# Substitutions in a minibinder against a BLUF domain-containing protein

The target was a BLUF domain-containing protein from Rhodospirillales.

Target sequence: MFTFDTTSDPFLRMSLTGTVTEDDERSYLEALKQLSERQSPFGLISIIDIESGEVTHETRRAQNMWFKENRAHLAEVCFGLVRVRPKIDPEESDEAFIRAMPFPTRRVAREEDVLPILRDWLELYDNKRGQA

Starting binder: SSEEEERERMRRFLREYARKILRLIYDDEEELERVMAEIERLIDNRPFNNEEEGDLLFELMALYDEVVEMREKGASKEEIEAVVRRFLREMFGQ

Folding the sequences together gives this model.
Amino acid sequence: MFTFDTTSDPFLRMSLTGTVTEDDERSYLEALKQLSERQSPFGLISIIDIESGEVTHETRRAQNMWFKENRAHLAEVCFGLVRVRPKIDPEESDEAFIRAMPFPTRRVAREEDVLPILRDWLELYDNKRGQA
Amino acid sequence: SSEEEERERMRRFLREYARKILRLIYDDEEELERVMAEIERLIDNRPFNNEEEGDLLFELMALYDEVVEMREKGASKEEIEAVVRRFLREMFGQ
Repeated sequence: MFTFDTTSDPFLRMSLTGTVTEDDERSYLEALKQLSERQSPFGLISIIDIESGEVTHETRRAQNMWFKENRAHLAEVCFGLVRVRPKIDPEESDEAFIRAMPFPTRRVAREEDVLPILRDWLELYDNKRGQA
Repeated sequence: SSEEEERERMRRFLREYARKILRLIYDDEEELERVMAEIERLIDNRPFNNEEEGDLLFELMALYDEVVEMREKGASKEEIEAVVRRFLREMFGQ
């Protein structure tokens, strides 16, 4: 199941949990397109906790090309990304993905750890804009 | 300097990701290392630009997923090598 929750704007929440279907992957890519079109600042919460199915390699490829194509825009409007990964493989490194991002990025195991991080990044973002 | 450290770190990620792709293609370590040496030369001779190298990293990540998908669909080594060789020509002007 894919959900895109904007009720806590500017903290936008995407989740991919339980059973993942082709329609969930299409909805995810559509949500990325909406972020491309957004002109106001936002922080992003990305939750992945899959029980069955998988994110296809085609969708992962599309996601990475989207980050490349939208780098300049995201650098301007995204104040940070927190990735929630409850099933963290300790041998799996996220360092390259984090380093490629044009904004602060961090991985956490628990969703309750997200908001303090995003609030700190929003404050830094607002201070930088206020000084301009 | 921290800019020099950033450049070295980014180039390490590019090399590590390229090697990850090559391990999907080559079982022979000697062949893998010969191809990897060519790729390392191309990466190291590139003018440093943090945004362009970040974009190249995203493209390598996308290429990795393309190669995995090709393997899952039964593509031959020769077919996969052709895709990777085309990528190298487009990205590095080869």

Every complex described here was modelled, so the structures and the binding outcomes are predictions rather than measurements.

## Round 1: E6Y/E72R

We begin with E6Y/E72R. On the binder's first helix, E6 formed a salt bridge with target R99, while E72, on its third, grazed target H57.

The pair came out behind the starting design in the prediction and was dropped. Y6 lay against target R99, and R72 found no lasting partner. The lost charge pairing may have mattered, as may packing lost at binder F13, L57 and M61.

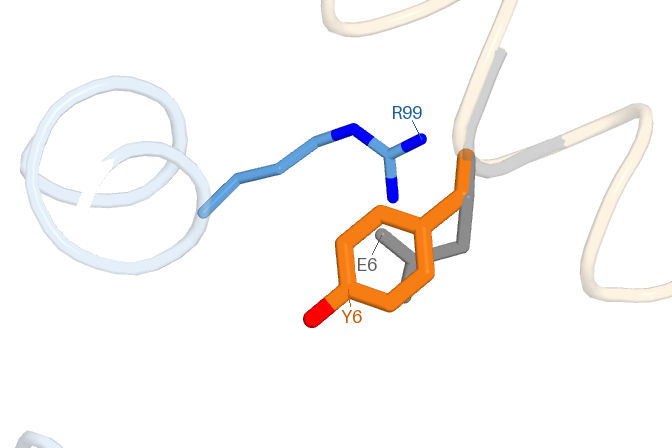
E6Y beside target R99, with the old binder overlaid on the new pose, the old side chain gray, the new one orange and the target blue. Here and below, any dashes link polar atoms that lie close in one sampled model; the text follows the consensus of the predictions, so the two can differ.

## Round 2: V68S

V68S replaced a helix 3 valine that rested against target H57.

It outperformed the start in silico and became the incumbent, the design to beat. Serine kept the contact, binder E72 gained a hydrogen bond to the same histidine, and binder E59 reached target M65. Perhaps the smaller side chain let the helix settle closer.

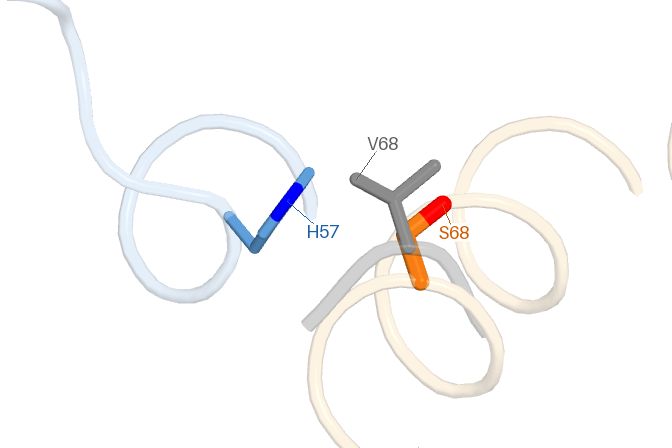
V68S beside target H57.

## Round 3: S68H

At the same position, S68H put a ring in place of the serine touching target H57.

This was expected to reduce affinity sharply, so serine stayed. H68 still met the target histidine, but binder E72 lost its hydrogen bond there, suggesting little room for bulk.

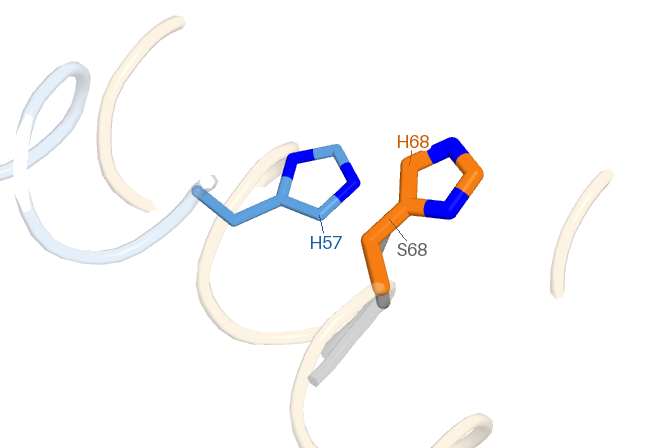
S68H beside target H57.

## Round 4: E69D/M91E

E69D shortened a helix 3 acid lying against target H57, and M91E changed a helix 4 residue outside the interface.

The pair came out ahead in the prediction and was carried forward. D69 still touched target H57, though near the like charge of target E58. Binder N50 gained a hydrogen bond to target R99, while binder E59 left target M65. These mixed changes offered no clear explanation.

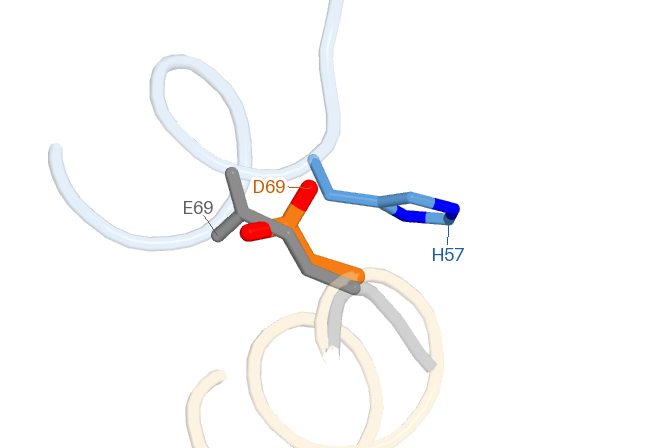
E69D next to target H57.

## Round 5: E33S

E33S removed a helix 2 charge that had no lasting contact with the target.

It was predicted to be harmless but brought no gain, and the incumbent stood. Serine likewise stayed clear of the target, which probably explained the indifference.

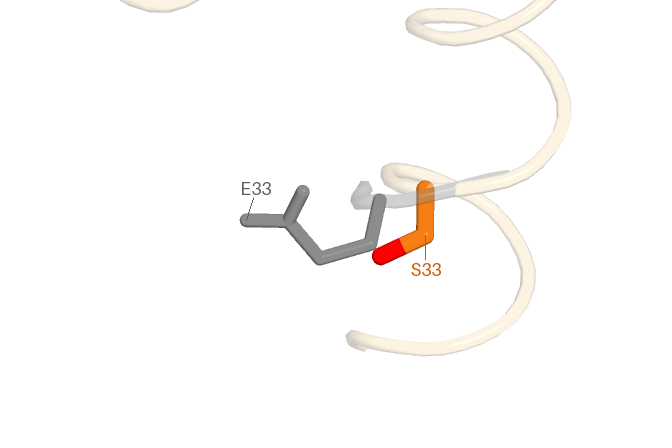
E33S, with no target residue near enough to draw.

## Round 6: R12Q/F13T/F58I/E59Q

R12Q/F13T/F58I/E59Q spanned two helices. On helix 1, R12 brushed target E95, and F13 covered target E95, A96 and R99. On helix 3, F58 nestled among target N64, F67, K68, A100 and M101, and E59 paired with target K68.

The variant fell far behind in the prediction and was discarded. It could not be placed reliably on the target. Shrinking both aromatic residues while removing a salt bridge may have cost too much at once.

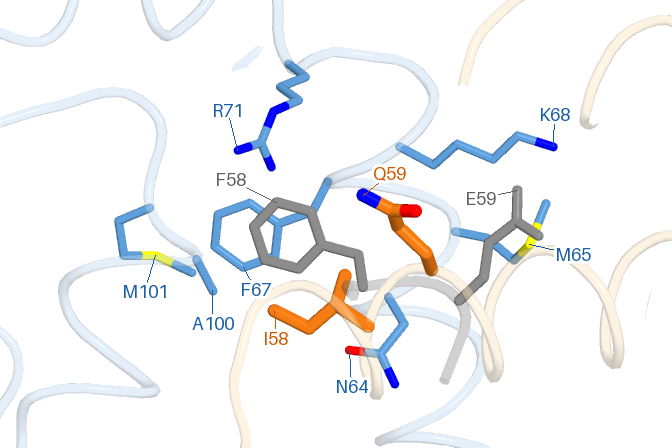
F58I/E59Q among target residues including N64, F67, K68 and M101.

## Round 7: Y17M/E72K

Y17M changed a helix 1 tyrosine then lacking a steady target partner, and E72K reversed the charge of the residue hydrogen-bonded to target H57.

This was expected to be a much weaker binder and was set aside. No dependable binding geometry emerged. Lysine cannot accept a hydrogen bond as glutamate can, although losing the tyrosine could also have contributed.

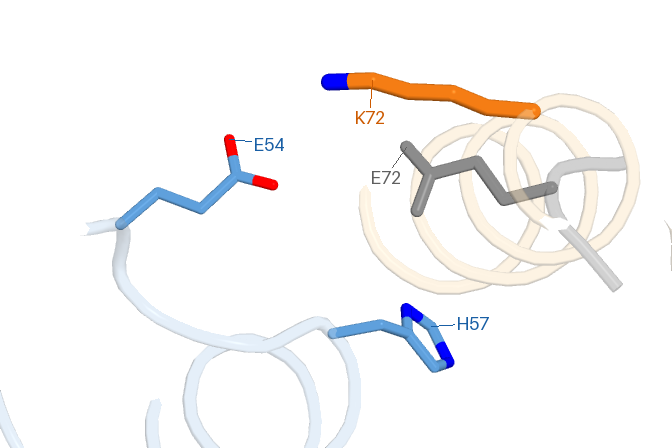
E72K near target E54 and H57.

## Round 8: E59D/M61Y/A62S/D65E

E59D/M61Y/A62S/D65E ran along helix 3. E59 paired with target K68, M61 lay against target N64, A96 and F97, and A62 against target R61 and M65. D65 hydrogen-bonded to target H57, formed a salt bridge with target R60 and touched target R61.

The set underperformed badly in silico and was rejected. With no trustworthy complex to inspect, we could only suspect that added bulk and repositioned charges spoiled a close fit.

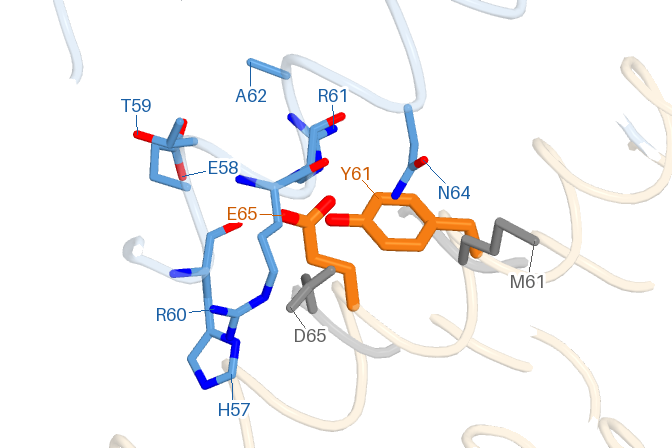
M61Y/D65E overlaid on the earlier pose, near target residues including H57, R60, R61 and N64.

## Round 9: E51A/G54P/D65T/E72D

Also on helix 3 came E51A/G54P/D65T/E72D. E51 leaned on target R71, and G54 skimmed target R71 and A100. D65 engaged target H57, R60 and R61, and E72 hydrogen-bonded to that histidine.

The combination was predicted to be very harmful, and the incumbent remained. Its placement on the target was unresolved. Proline may have distorted the helix, and threonine could not replace the aspartate's charge.

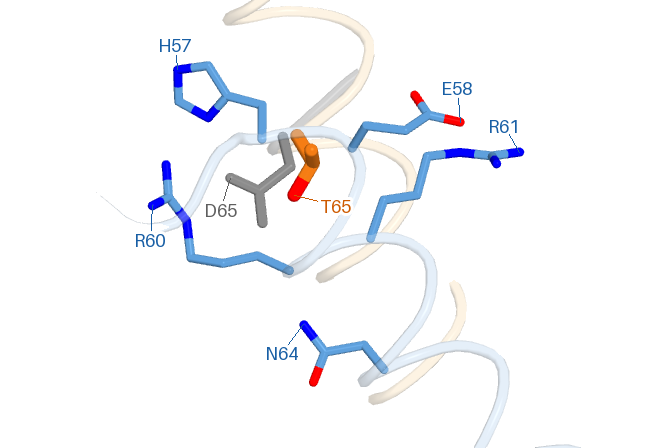
D65T overlaid on the earlier pose, with target H57, E58, R60, R61 and N64.

## Round 10: D65S

D65S changed only the aspartate facing target H57, R60 and R61.

That alone was expected to reduce affinity greatly, so aspartate stayed. No convincing bound arrangement was found. This basic patch probably needed a negative charge, which would also help explain the previous round.

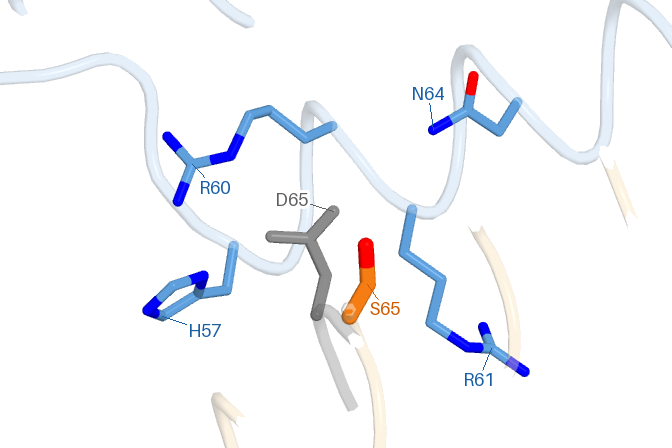
D65S overlaid on the earlier pose, with target H57, R60, R61 and N64.

## Round 11: R12K/F13S/D55N/F58M

R12K/F13S/D55N/F58M revisited R12, at the edge of target E95, and the phenylalanines lying over target A96 and F67 and their neighbours. It also neutralized helix 3's D55, which touched target K68 and formed a salt bridge with target R71.

The variant came out far behind in the prediction and was dropped. Its contacts could not be read reliably, but losing both nonpolar surface and a charge pair was a plausible cause.

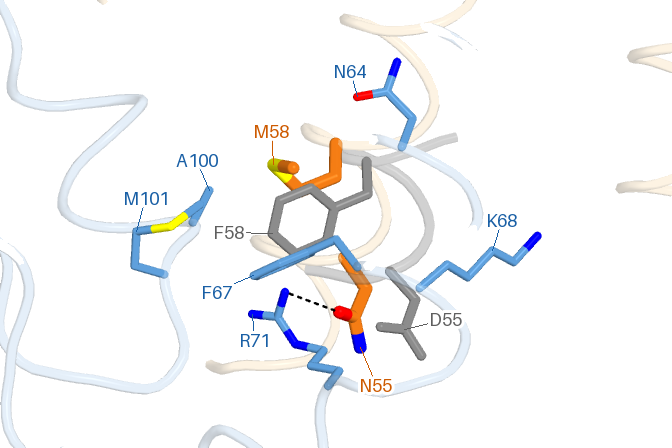
D55N/F58M with target N64, F67, K68, R71, A100 and M101.

## Round 12: E6A

E6A trimmed away the helix 1 acid paired with target R99.

It came out about level in the prediction and was not adopted. Alanine hardly reached the arginine, and binder M61 lost contact with target A96 and F97. The original salt bridge seemed dispensable, perhaps because binder R9 formed another with target E95.

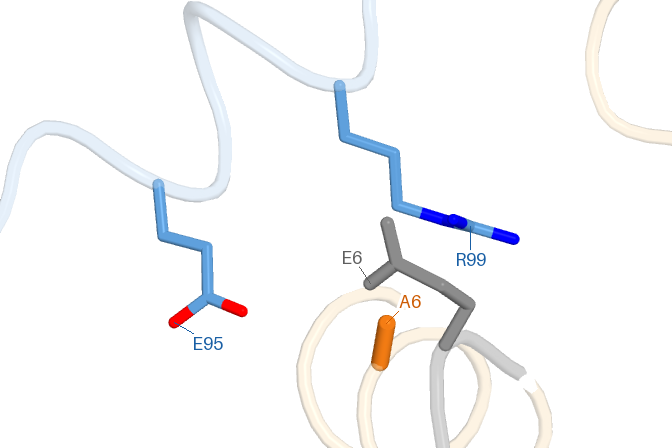
E6A near target E95 and R99, with the old binder overlaid on the new pose.

## Round 13: F13L/E66L/D69E/R71K

Next was F13L/E66L/D69E/R71K. F13 covered target E95, A96 and R99. On helix 3, E66 paired with target R61, D69 touched target H57, and the binder's own R71 had no steady target partner.

Together they were predicted to be harmless, without displacing the incumbent. L13 kept the phenylalanine's contacts, suggesting that a ring was unnecessary. L66 rested against target R61, and binder E69 took over the salt bridge, possibly compensating.

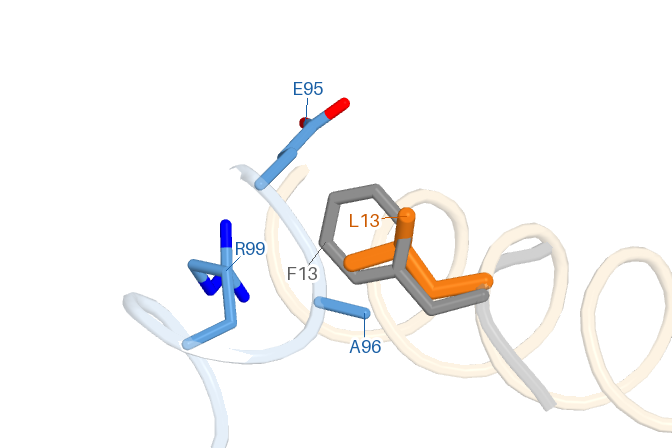
F13L against target E95, A96 and R99.

## Round 14: Y26D

Y26D put an acid in place of a binder loop tyrosine with no persistent target contact.

It underperformed severely in silico, and tyrosine was retained. The modelled complex became uncertain, which interface contacts did not explain. The ring may have supported the binder's own fold.

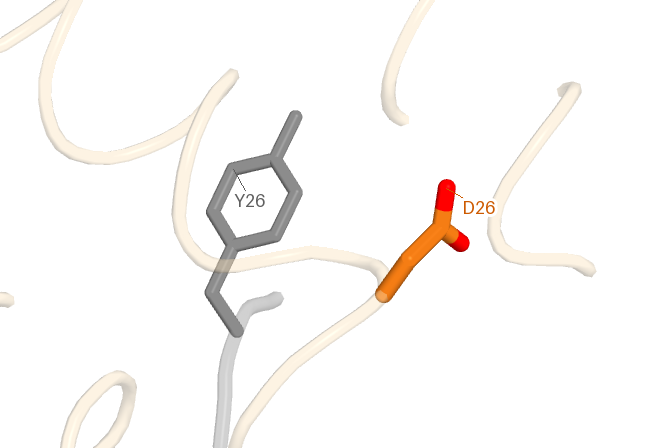
Y26D overlaid on the earlier pose, with no target residue close enough to show.

## Round 15: A62S/D69T

A62S added a hydroxyl where helix 3 met target R61 and M65, and D69T removed a charge beside target H57 and E58.

The result was expected to be a far weaker binder and was discarded. It had no well-defined position on the target. A hydroxyl may have suited the snug alanine site poorly, but the threonine could equally have been responsible.

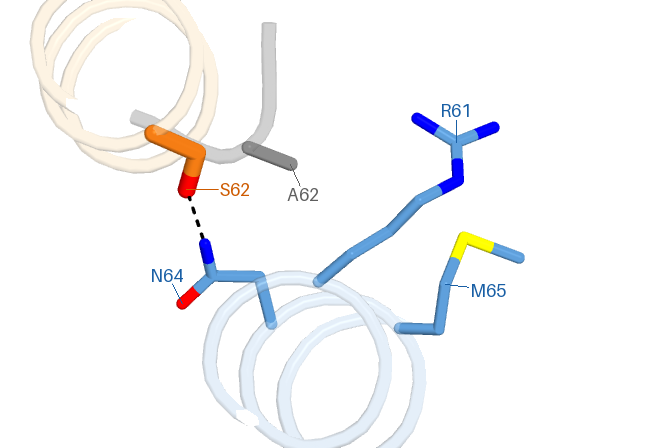
A62S facing target R61, N64 and M65.

## Round 16: A37L/E40L/N50A/F58L

A37L/E40L changed helix 2 residues away from the target. On helix 3, N50A removed a hydrogen bond to target R99, and F58L replaced the ring among target N64, F67, K68, A100 and M101.

The set was expected to enhance affinity and became the incumbent. L58 kept all the ring's partners, while L37, L40 and A50 made no lasting target contact. Leucine may have fitted more comfortably, or the helix-favoring residues may have steadied the fold. No substitution could take the credit alone.

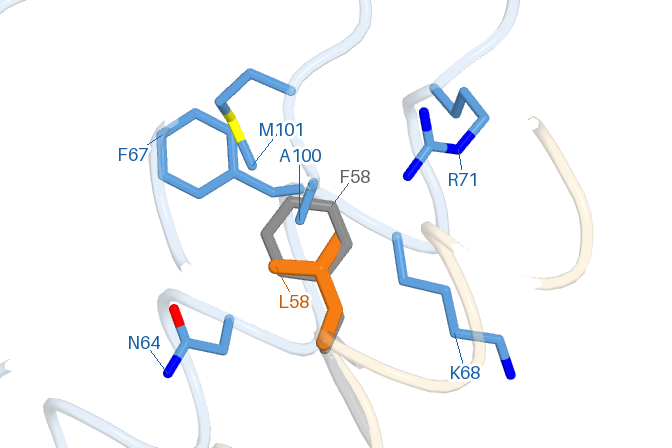
F58L among target N64, F67, K68, R71, A100 and M101.

## Round 17: E6L/E51F/D65E/E66L

E6L/E51F/D65E/E66L altered four binder acids. E6, D65 and E66 formed salt bridges with target R99, R60 and R61 respectively, and E51 lay against target R71.

This variant came out behind in the prediction and was not kept. F51 touched target R71 and A72, L66 touched target R61, and L6 lost contact. E65 preserved the hydrogen bond to target H57 but not the salt bridge. The new packing apparently could not repay the lost charge pairs.

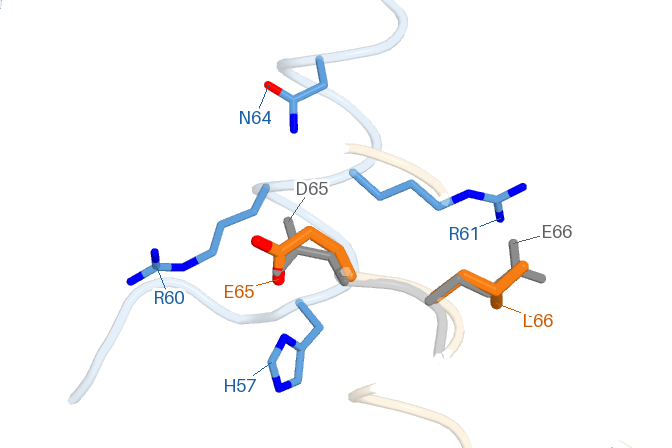
D65E/E66L with target H57, R60, R61 and N64.

## Round 18: E6Y/E51D/A62Q/Y64I

E6Y/E51D/A62Q/Y64I changed the acids facing target R99 and R71, the alanine against target R61 and M65, and a helix 3 tyrosine without steady target contact.

It was predicted to be strongly harmful, and the incumbent held. Y6, D51 and I64 found no lasting partners, and Q62 only grazed target R61 and N64. Binder M10, L57 and L58 each lost some of their earlier packing, despite new contacts nearby. The longer glutamine may have pushed the helix away.

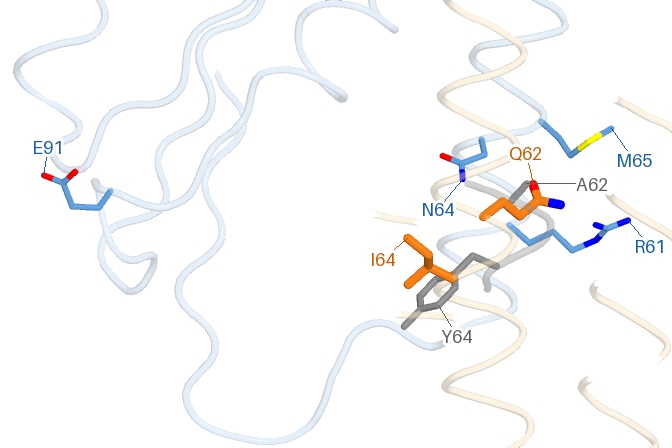
A62Q/Y64I near target R61, N64, M65 and E91.

## The resulting design

The best design came from round 16 and carried A37L/E40L/N50A/F58L/V68S/E69D/M91E. It far outperformed the start in silico, with a confidently modelled interface.

Final binder: SSEEEERERMRRFLREYARKILRLIYDDEEELERVMLEILRLIDNRPFNAEEEGDLLLELMALYDEVSDMREKGASKEEIEAVVRRFLREEFGQ

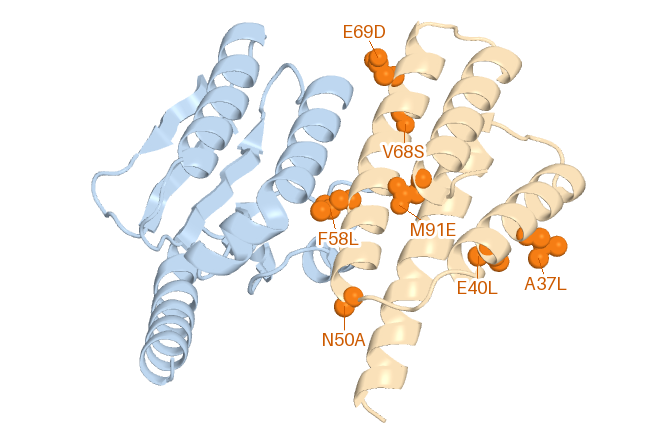
The final complex, with the target pale blue, the binder pale orange and side chains that differ from the start as orange spheres.

## What this target wanted

The predictions favored an acidic helix 3 facing the target's basic residues. The clearest case was aspartate at binder position 65, against target H57 and R60. Binder D55, E59 and E66 paired with target R71, K68 and R61, and binder E72 hydrogen-bonded to target H57, though none of these was tested alone.

They also favored nonpolar packing: leucine or phenylalanine at binder positions 13 and 58, with M61 alongside, over the surface around target F67, A96, F97 and A100. Small residues suited the close approaches, with serine at binder position 68 and, less certainly, alanine at 62. The acids at binder positions 6 and 33 appeared optional.

The predictions argued against bulk at binder position 68, losing the charge at 65, and an acid in place of binder Y26, even though that tyrosine lay outside the interface.